# Reading side-chain replacements in a minibinder against UPF0235 protein DDZ13_12195

The binder covered a surface of the bacterial UPF0235 protein DDZ13_12195 made up of its last helix, the tail beyond it, and a neighbouring pair of strands with their connecting loop. Hydrophobic side chains lay among charged and polar ones.

Target sequence: MHCELSVKVVPGASQEGVAGWLGNALKVKVSALPEKGKANAAVCALLAARLGLPKGSVEVLRGHGSPRKQLRIEGLDERELQARLALKFD

Starting minibinder, 88 residues: SKEPRKMAKRVLKQLKKAKNAEEAYQILVSFLRSLEQRIKAGDKEAKKYFRNFKRNFRSLKIFLKKEFKEGKKIEKLLKEIEKFLKSQ

Here is the predicted structure of the unmutated complex.
Amino acid sequence: MHCELSVKVVPGASQEGVAGWLGNALKVKVSALPEKGKANAAVCALLAARLGLPKGSVEVLRGHGSPRKQLRIEGLDERELQARLALKFD
Amino acid sequence: SKEPRKMAKRVLKQLKKAKNAEEAYQILVSFLRSLEQRIKAGDKEAKKYFRNFKRNFRSLKIFLKKEFKEGKKIEKLLKEIEKFLKSQ
């Protein structure tokens, strides 16, 4: 099972983390700079850890070169994704 | 420092087992009241969890609306929780 998630990535941030919703996109701060691939890898790793998923569970589907990205999340459906975003913080 | 994390994990499990909207509401209110008490006692981890809950309240709304088919009742309960969050 899988689901999709729209994110807005803020690269070069001093503090990393999920920073709440900006409209229909989840704002995600990463310390990685917006160089080719680095911010994408950082976002995917951060979200996998935040959601309690194995490395590689999160990948960019669209928006590889854009701060607005669509992600695929393997191992969760939409219901479980939203529950974990609301309450799971490990 | 780990107690808010354990509380949040328990709440998630309880919400998945809740039979109706009122039960889910009581679980959430109990959780928020417990976090509030810990914040008053200086627990910075509880403050982090409370802030994250506020920031991600949209996710909680989506989850509850998908979990329970009591639309108007769920909306009323979510407004009460939102009012609680604003009073902080």
């Amino acid at each position: 099972m899988h689901c999709e998630l729209s994110v807005k990535v803020v690269p070069g941030a001093s503090q990393e983390g999920v920073a709440g919703w900006l409209g229909n996109a989840l704002k995600v701060k990463v310390s990685a700079l917006p160089e080719k691939g680095k911010a994408n890898a950082a976002v995917c790793a951060l979200l996998a850890a935040r959601l309690g998923l194995p490395k590689g569970s999160v990948e960019v589907l669209r928006g590889h070169g854009s701060p607005r990205k669509q992600l695929r999340i393997e191992g969760l459906d939409e219901r479980e994704l939203q529950a974990r975003l609301a309450l799971k913080f490990d | 420092s780990k107690e808010p994390r354990k509380m949040a994990k328990r709440v998630l499990k309880q919400l998945k087992k809740a039979k109706n909207a009122e039960e889910a509401y009581q679980i959430l209110v109990s959780f928020l009241r417990s976090l509030e008490q810990r914040i008053k006692a200086g627990d910075k981890e509880a403050k982090k969890y409370f802030r994250n809950f506020k920031r991600n309240f949209r996710s909680l709304k989506i989850f509850l609306k998908k979990e329970f088919k009591e639309g108007k009742k769920i909306e009323k309960l979510l407004k009460e929780i939102e009012k609680f969050l604003k009073s902080q």

At the start, binder helix 1 lay against target A83 and L87, with salt bridges to target E80 and D90. Binder helix 3 ran along the same target helix and also reached target W21, N24 and F89.

Every structure and binding effect described here was computed, not measured. Each design was compared with the parent sequence, the best up to that point, and its replacements were carried forward only where stated.

## L15K + E67H

L15K + E67H was predicted to bind much more weakly than the starting sequence. Binder L15, in helix 1, had grazed target L87, while E67, in helix 3, had formed a salt bridge with target R79. Lysine probably suited the hydrophobic neighbour poorly, and histidine lacked the negative charge for the bridge. The new complex could not be modelled reliably.

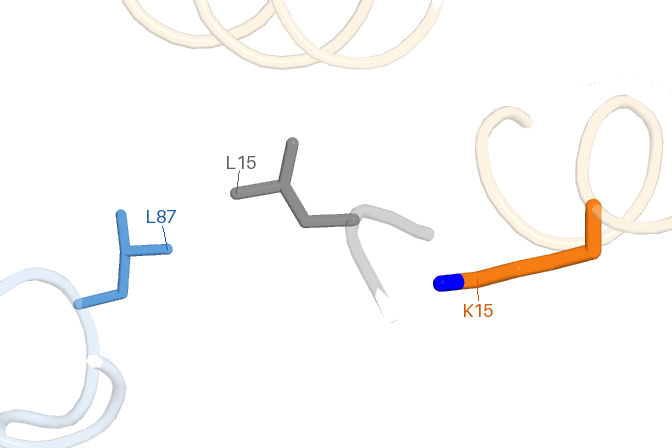
L15K beside target L87, overlaid on the parent pose, with the old side chain gray, the new one orange and the target blue. The close-ups each come from a single predicted structure, whose polar contacts are dashed; only those that persist from model to model count as bonds in the text.

## N52R + N56Q + F63L

Computed binding went down sharply with N52R + N56Q + F63L, all in helix 3. Binder N52 had rested against target F89, N56 had sat loosely between the target's strands and helix, and F63 had covered target R79, Q82 and A83. No dependable structure emerged, so crowding by the longer side chains and loss of the ring both remained possible causes.

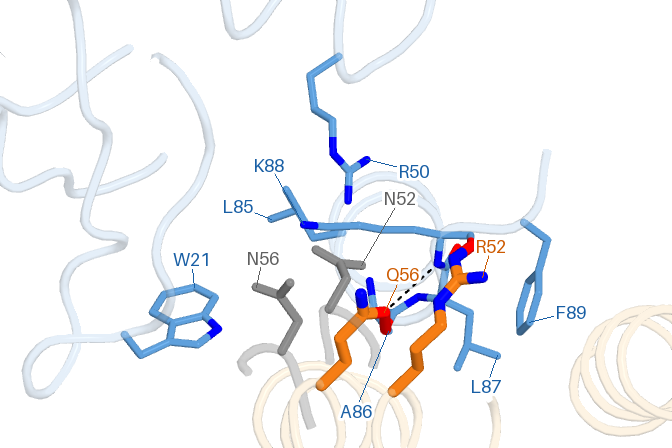
N56Q and N52R near target W21, R50, L85 and F89.

## K9L + F31R + F53D

K9L + F31R + F53D was predicted to be severely damaging. Replacing binder K9 removed a positive charge near target K88, which might have helped. However, binder F31 in helix 2 had brushed target L87, and F53 in helix 3 had pressed against it. Although the new contacts were uncertain, charges around that leucine plausibly outweighed any benefit.

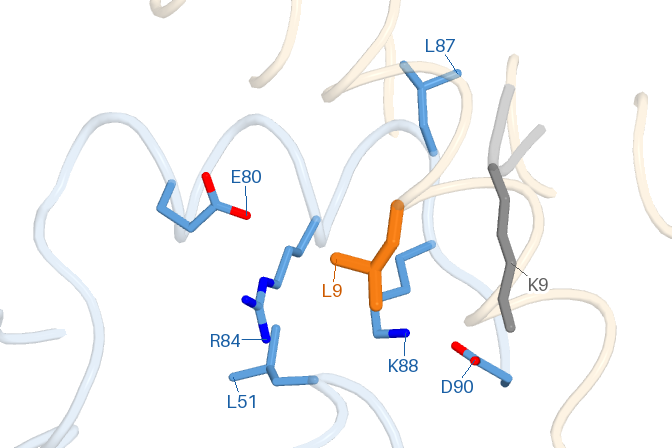
K9L overlaid on the parent pose, near target R84, L87, K88 and D90.

## L12E + Y49L

The pair L12E + Y49L was predicted to impair binding. In helix 1, L12 had contacted target A83 and L87. The glutamate kept the L87 contact and hydrogen-bonded to the target's F89 backbone, but approached the like charge of target D90. Binder position 49 moved from target F89 to D90.

The whole binder shifted, and its R5 lost the salt bridge with target D90. The new hydrogen bond apparently did not repay the poorer charge pairing.

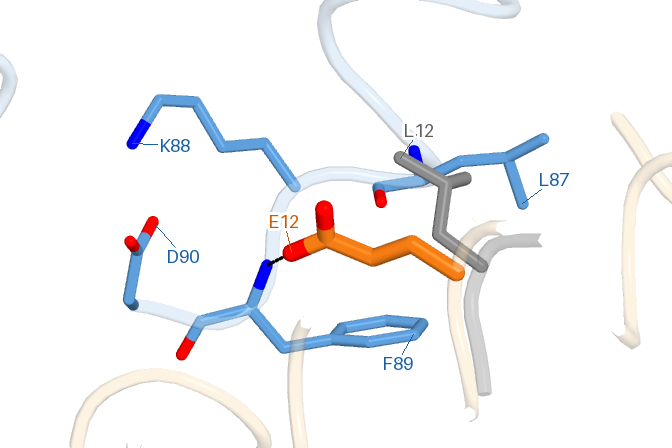
L12E with target L87, K88, F89 and D90, the parent binder overlaid on the new pose.

## A8Y + S59L + L60Y

With A8Y + S59L + L60Y, the design was predicted to bind far more weakly. Binder S59, in helix 3, had hydrogen-bonded to target W21 and Q82, while A8 and L60 had lightly met target L87 and A86, respectively. Every replacement added bulk, suggesting too little room, though the binder could not be placed with confidence.

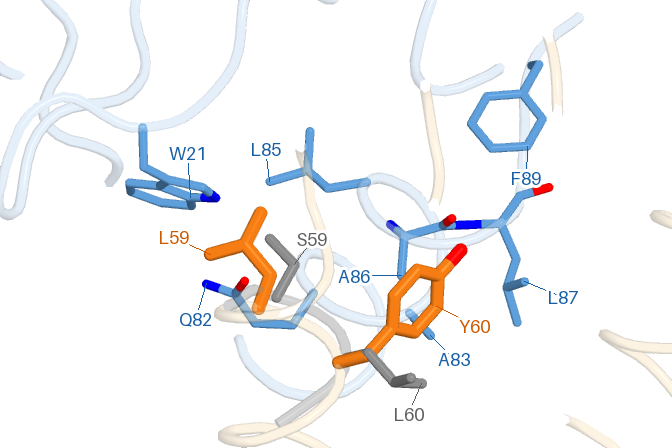
S59L and L60Y overlaid on the parent pose, near target W21, Q82 and A86.

## R58I + S59V + K66W

R58I + S59V + K66W was predicted to impair binding greatly. Along helix 3, R58 had leaned on target W21 and hydrogen-bonded to target N24, and K66 had lain against target E78. The new arrangement was unresolved, but isoleucine and valine side chains could not have supplied the hydrogen bonds of binder R58 and S59.

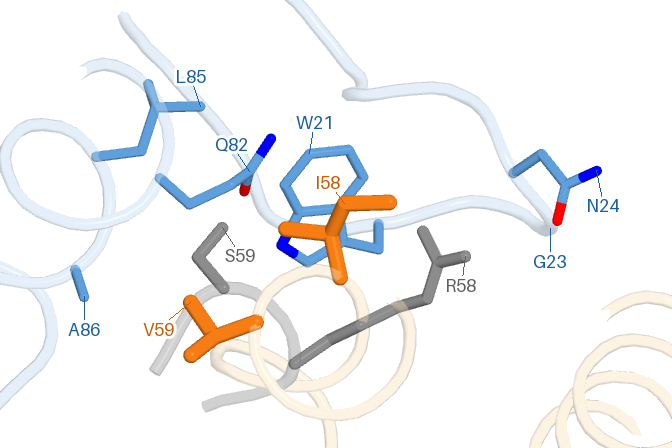
S59V and R58I with target W21, G23, N24 and Q82.

## N52K + F63Q + K73F

For N52K + F63Q + K73F, computed binding went down steeply. Binder K73, in helix 4, had made no lasting contact with the target. The likelier causes were therefore a new charge beside target F89 and the loss of the binder's ring over target R79, Q82 and A83, although no reliable model confirmed either.

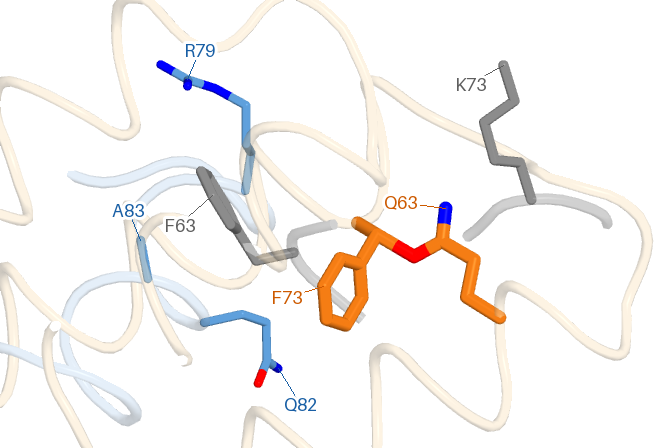
F63Q and K73F overlaid on the parent pose, with target R79, Q82 and A83.

## R5K + A8V + V11F

The helix 1 replacements R5K + A8V + V11F were predicted to be highly damaging. Lysine kept the charge with which binder R5 had paired with target D90, but shortened its reach. Binder A8 and V11 had both faced target L87, where larger side chains may have prevented a close fit. The binder's new position remained uncertain.

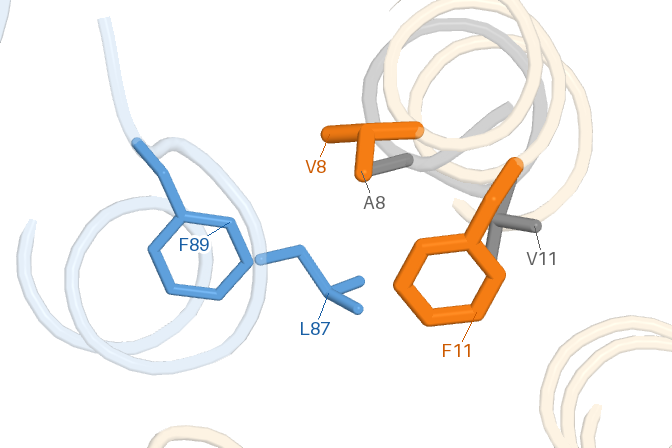
A8V and V11F overlaid on the parent pose, beside target L87 and F89.

## A8Q + N56L

A8Q + N56L was predicted to bind much more weakly. It put a longer, polar side chain beside hydrophobic target L87 and removed the binder's amide near target W21, R50 and L85. Either mismatch could have mattered, but the faint earlier contacts explained little, and no trustworthy new ones were available.

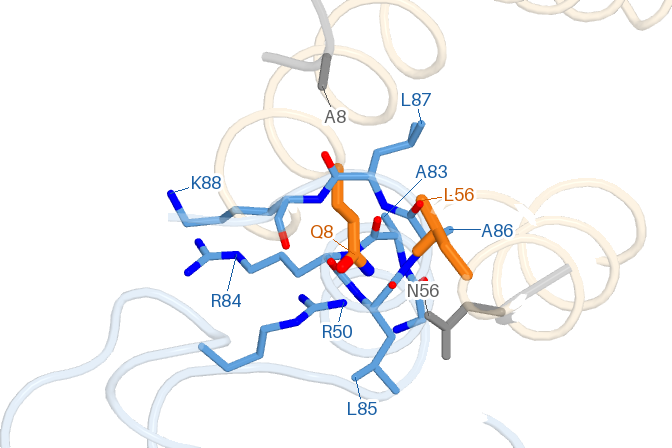
N56L and A8Q overlaid on the parent pose, near target R50, L85, A86 and L87.

## R5K + L12T

Computed binding went down with R5K + L12T. Threonine offered less hydrophobic surface than leucine to target A83 and L87, and lysine may have paired less well than arginine with target D90. The modelled complex was too uncertain to show either effect.

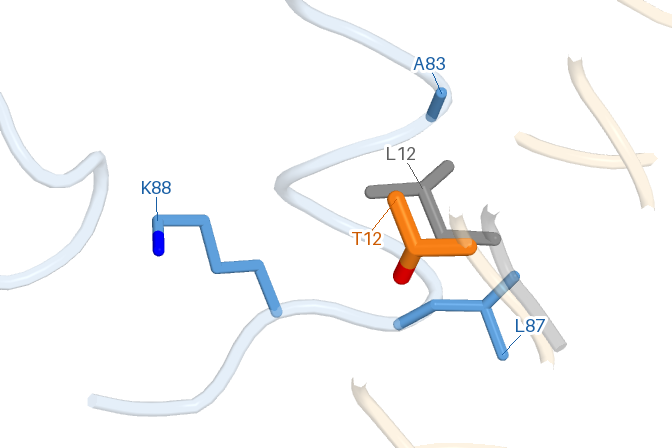
L12T overlaid on the parent pose, beside target A83, L87 and K88.

## N56M + R58W + I62T

Together, N56M + R58W + I62T were predicted to impair binding severely. Helix 3 gave up its small amide at position 56, the arginine that had hydrogen-bonded to target N24, and the isoleucine that had rested on target Q82. Bulky hydrophobic groups perhaps fitted poorly beside the target's strands, but no credible placement was obtained.

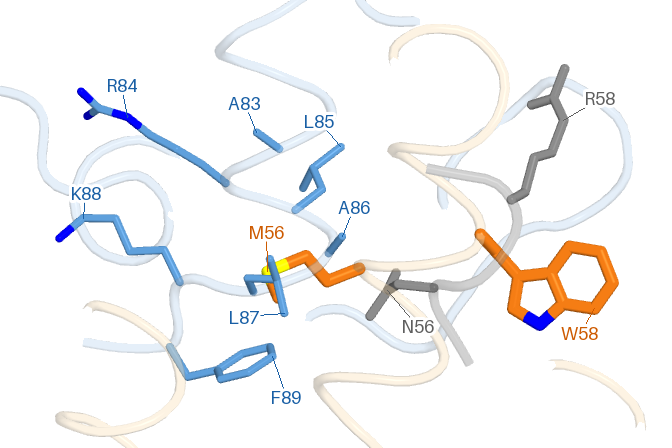
N56M and R58W overlaid on the parent pose, with target A83 through F89.

## N52L + R55L

N52L + R55L was predicted to bind more weakly. In helix 3, N52 had contacted target F89, and R55 had skimmed the target strand from V18 to W21. Leucine would ordinarily suit an aromatic neighbour, so the old contacts did not readily explain the loss, and the new ones were undetermined.

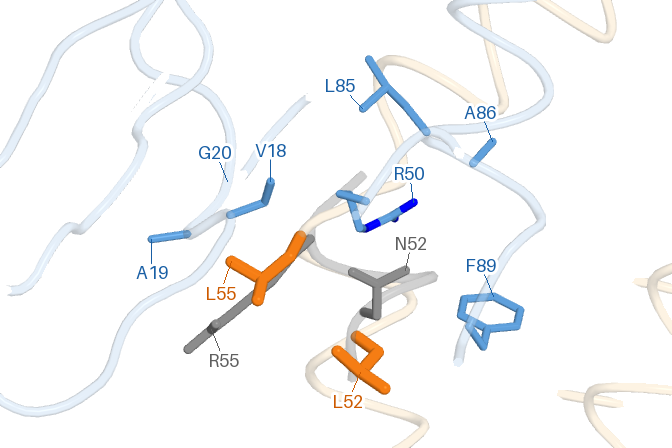
R55L and N52L with target V18, A19, G20, R50 and F89.

## N56D + F63N

N56D + F63N was predicted to be very damaging. Aspartate introduced a charge between the target's strands and helix, while asparagine was probably too small and polar to cover target R79, Q82 and A83 as phenylalanine had. The design gave no reliable complex.

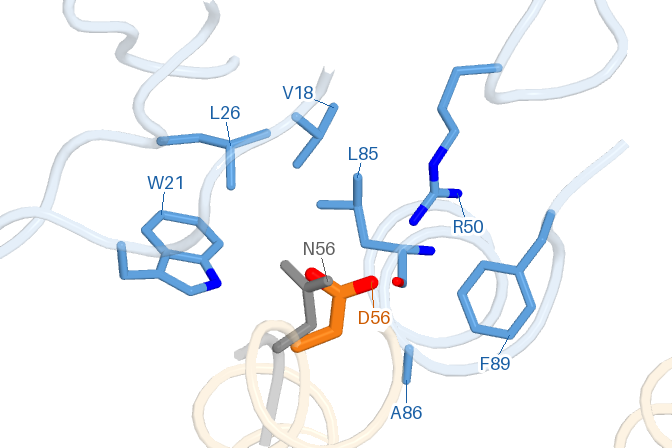
N56D overlaid on the parent pose, among target V18, W21, R50 and L85.

## S59G + F84L

S59G + F84L was predicted to bind much more tightly, and became the parent sequence. Glycine surrendered the serine's hydrogen bonds to target W21 and Q82, leaving only a light touch. Binder position 84, in helix 4, had no persistent target contact before or after.

Elsewhere, binder L12 gained contact with target R84, and the backbones of binder L15 and K16 hydrogen-bonded to target R79. Binder K16 lost its salt bridge to target E80, R58 its hydrogen bond to target N24, and I62 its contact with target Q82. Removing a side chain may have let the helices settle more favourably, although F84L could also have contributed from within the binder.

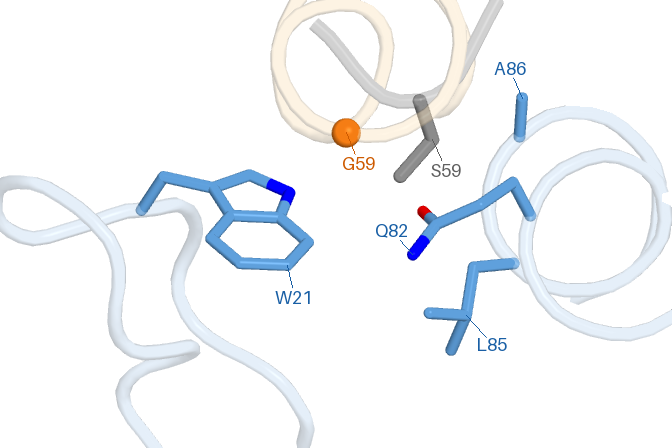
S59G with target W21, Q82, L85 and A86.

## L12I + K16M + I62K

Computed binding went up with L12I + K16M + I62K, and all three joined the parent sequence. In helix 1, I12 kept contact with target R84 and L87 but not A83 or K88. Binder M16 lay against target R79 and E80, without the earlier backbone hydrogen bond. In helix 3, K62 hydrogen-bonded to target N24, which isoleucine had only grazed, and L60 settled against target A86.

Methionine plausibly suited the carbon stems of its charged neighbours, while lysine offered a long-reaching hydrogen-bond donor. No replacement could be credited alone.

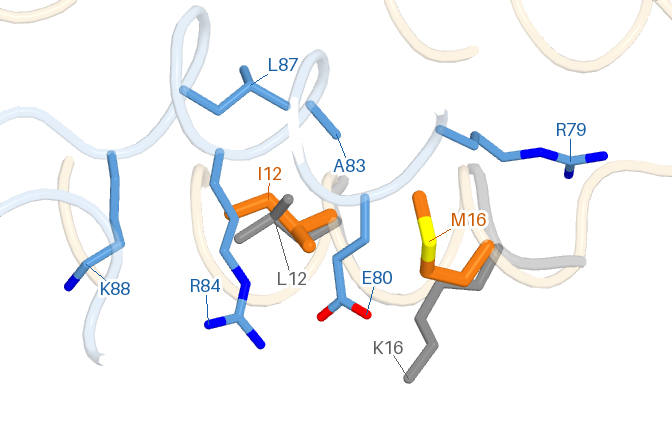
L12I and K16M with target R79, E80, R84 and L87.

## A18G + G59S

A18G + G59S was predicted to impair binding relative to the updated parent sequence. Binder position 18, in a loop, kept its backbone hydrogen bond to target R79. The restored serine met target W21 and hydrogen-bonded to target Q82, and binder N56 gained contacts with target W21, L85 and A86.

However, binder R58 lost its hold on target W21 and the G23 backbone. This fitted a preference for glycine at position 59, though a more flexible loop at position 18 may also have carried a cost.

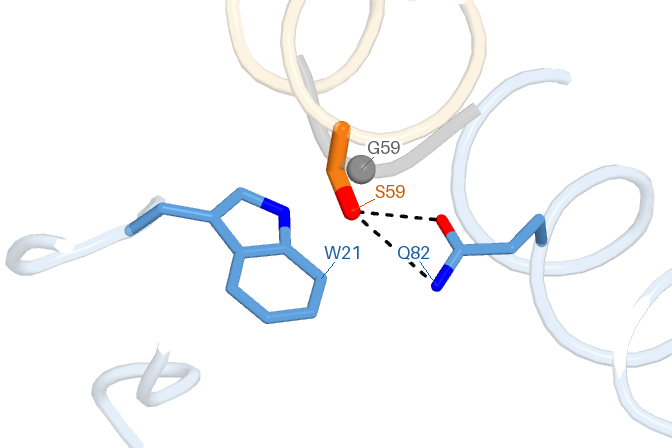
G59S beside target W21 and Q82.

## F53P + R58L

The design carrying F53P + R58L was predicted to bind far more weakly. Binder F53 had covered target A86 and L87, and proline both removed that ring and risked distorting helix 3. Leucine could not reproduce the hydrogen bond from binder R58 to the target's G23 backbone. Both explanations were inferences, since the complex was poorly defined.

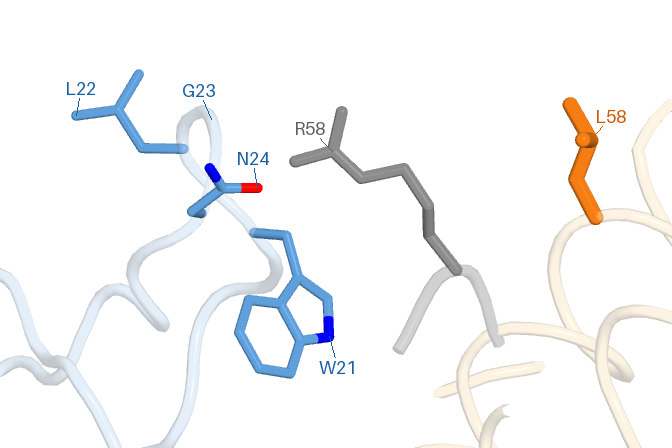
R58L overlaid on the parent pose, near target W21, L22, G23 and N24.

## I12W + Y49N + F63E

Computed binding went down heavily with I12W + Y49N + F63E. Tryptophan may have been too large for the space beside target R84 and L87. The binder also lost the rings that had met target F89 and target E78, R79 and Q82, and its new glutamate risked repulsion from E78. The resulting contacts could not be established.

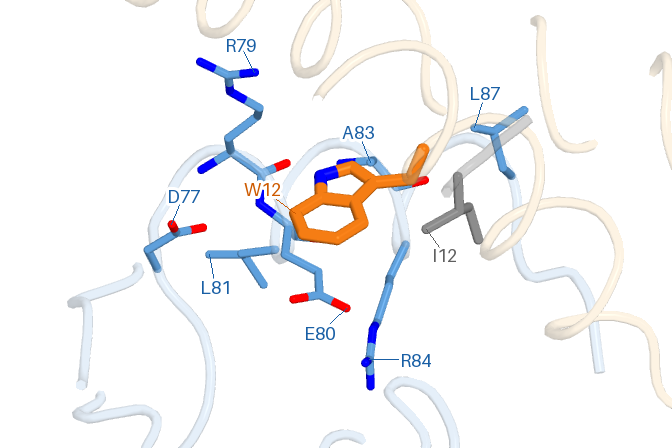
I12W overlaid on the parent pose, near target E80, A83, R84 and L87.

## N56D + F68Y

N56D + F68Y was predicted to be damaging. Binder position 56 traded its hydrogen bond with the target's L85 backbone for bonds to target G20 and W21. In a binder loop, Y68 hydrogen-bonded to target R79, which phenylalanine had only brushed, but binder A18 lost its own bond there. Binder R55 bonded to the target's V18 backbone while nearing the like charge of target R50. The added bonds apparently did not offset these costs.

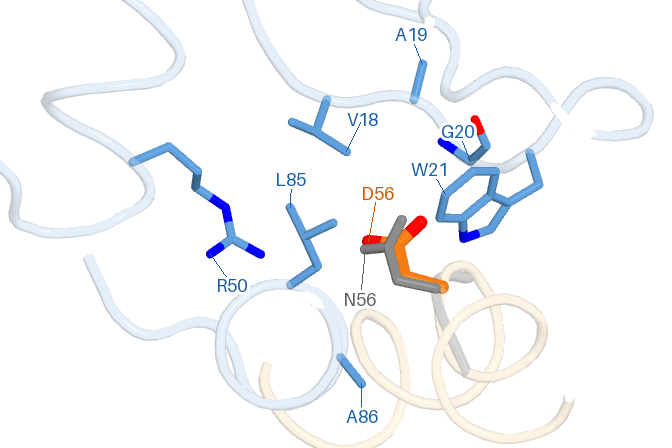
N56D with target G20, W21, R50 and L85.

## S59G + F84L + L12I + K16M + I62K

The best design carried these five replacements. It was predicted to bind much more tightly than the start, with a confidently modelled interface.

Final sequence: SKEPRKMAKRVIKQLMKAKNAEEAYQILVSFLRSLEQRIKAGDKEAKKYFRNFKRNFRGLKKFLKKEFKEGKKIEKLLKEIEKLLKSQ

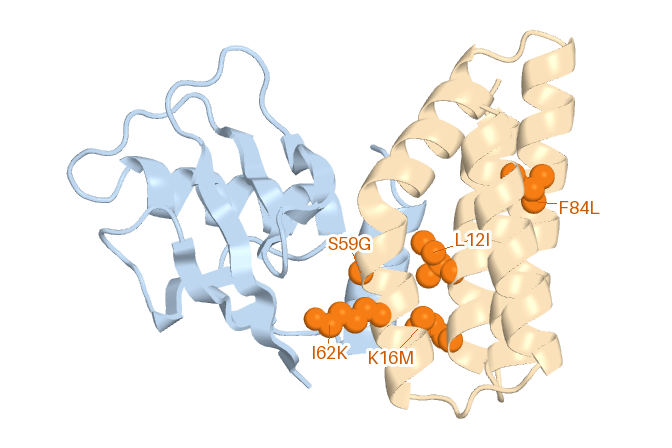
The whole final complex, with the target pale blue, the binder pale orange and side chains differing from the start as orange spheres.

## What the predictions favoured against this target

Because replacements always came in groups, each positional preference was an inference. The predictions favoured a hydrophobic enclosure for target L87, built from binder A8, V11, I12, F31 and F53, with position 8 small and position 12 medium-sized and aliphatic. They also favoured aromatic binder residues at Y49, against target F89, and F63, across target E78, R79 and Q82. At binder position 59, designs with glycine fared best.

The preferred polar contacts ran from binder N52 to target R50 and backbone, from N56 to the target's L85 backbone, from R58 to the target's G23 backbone, from K62 to target N24, and from K66 to target E78. Binder M16 and the backbones of L15 and A18 held target R79.

The changes to avoid, by these predictions, were added charge or bulk around target L87, larger side chains at binder position 59, removal of the binder's interface rings, and loss of its N52, N56 or R58. An extra hydrogen bond did not ensure tighter computed binding when other contacts were displaced.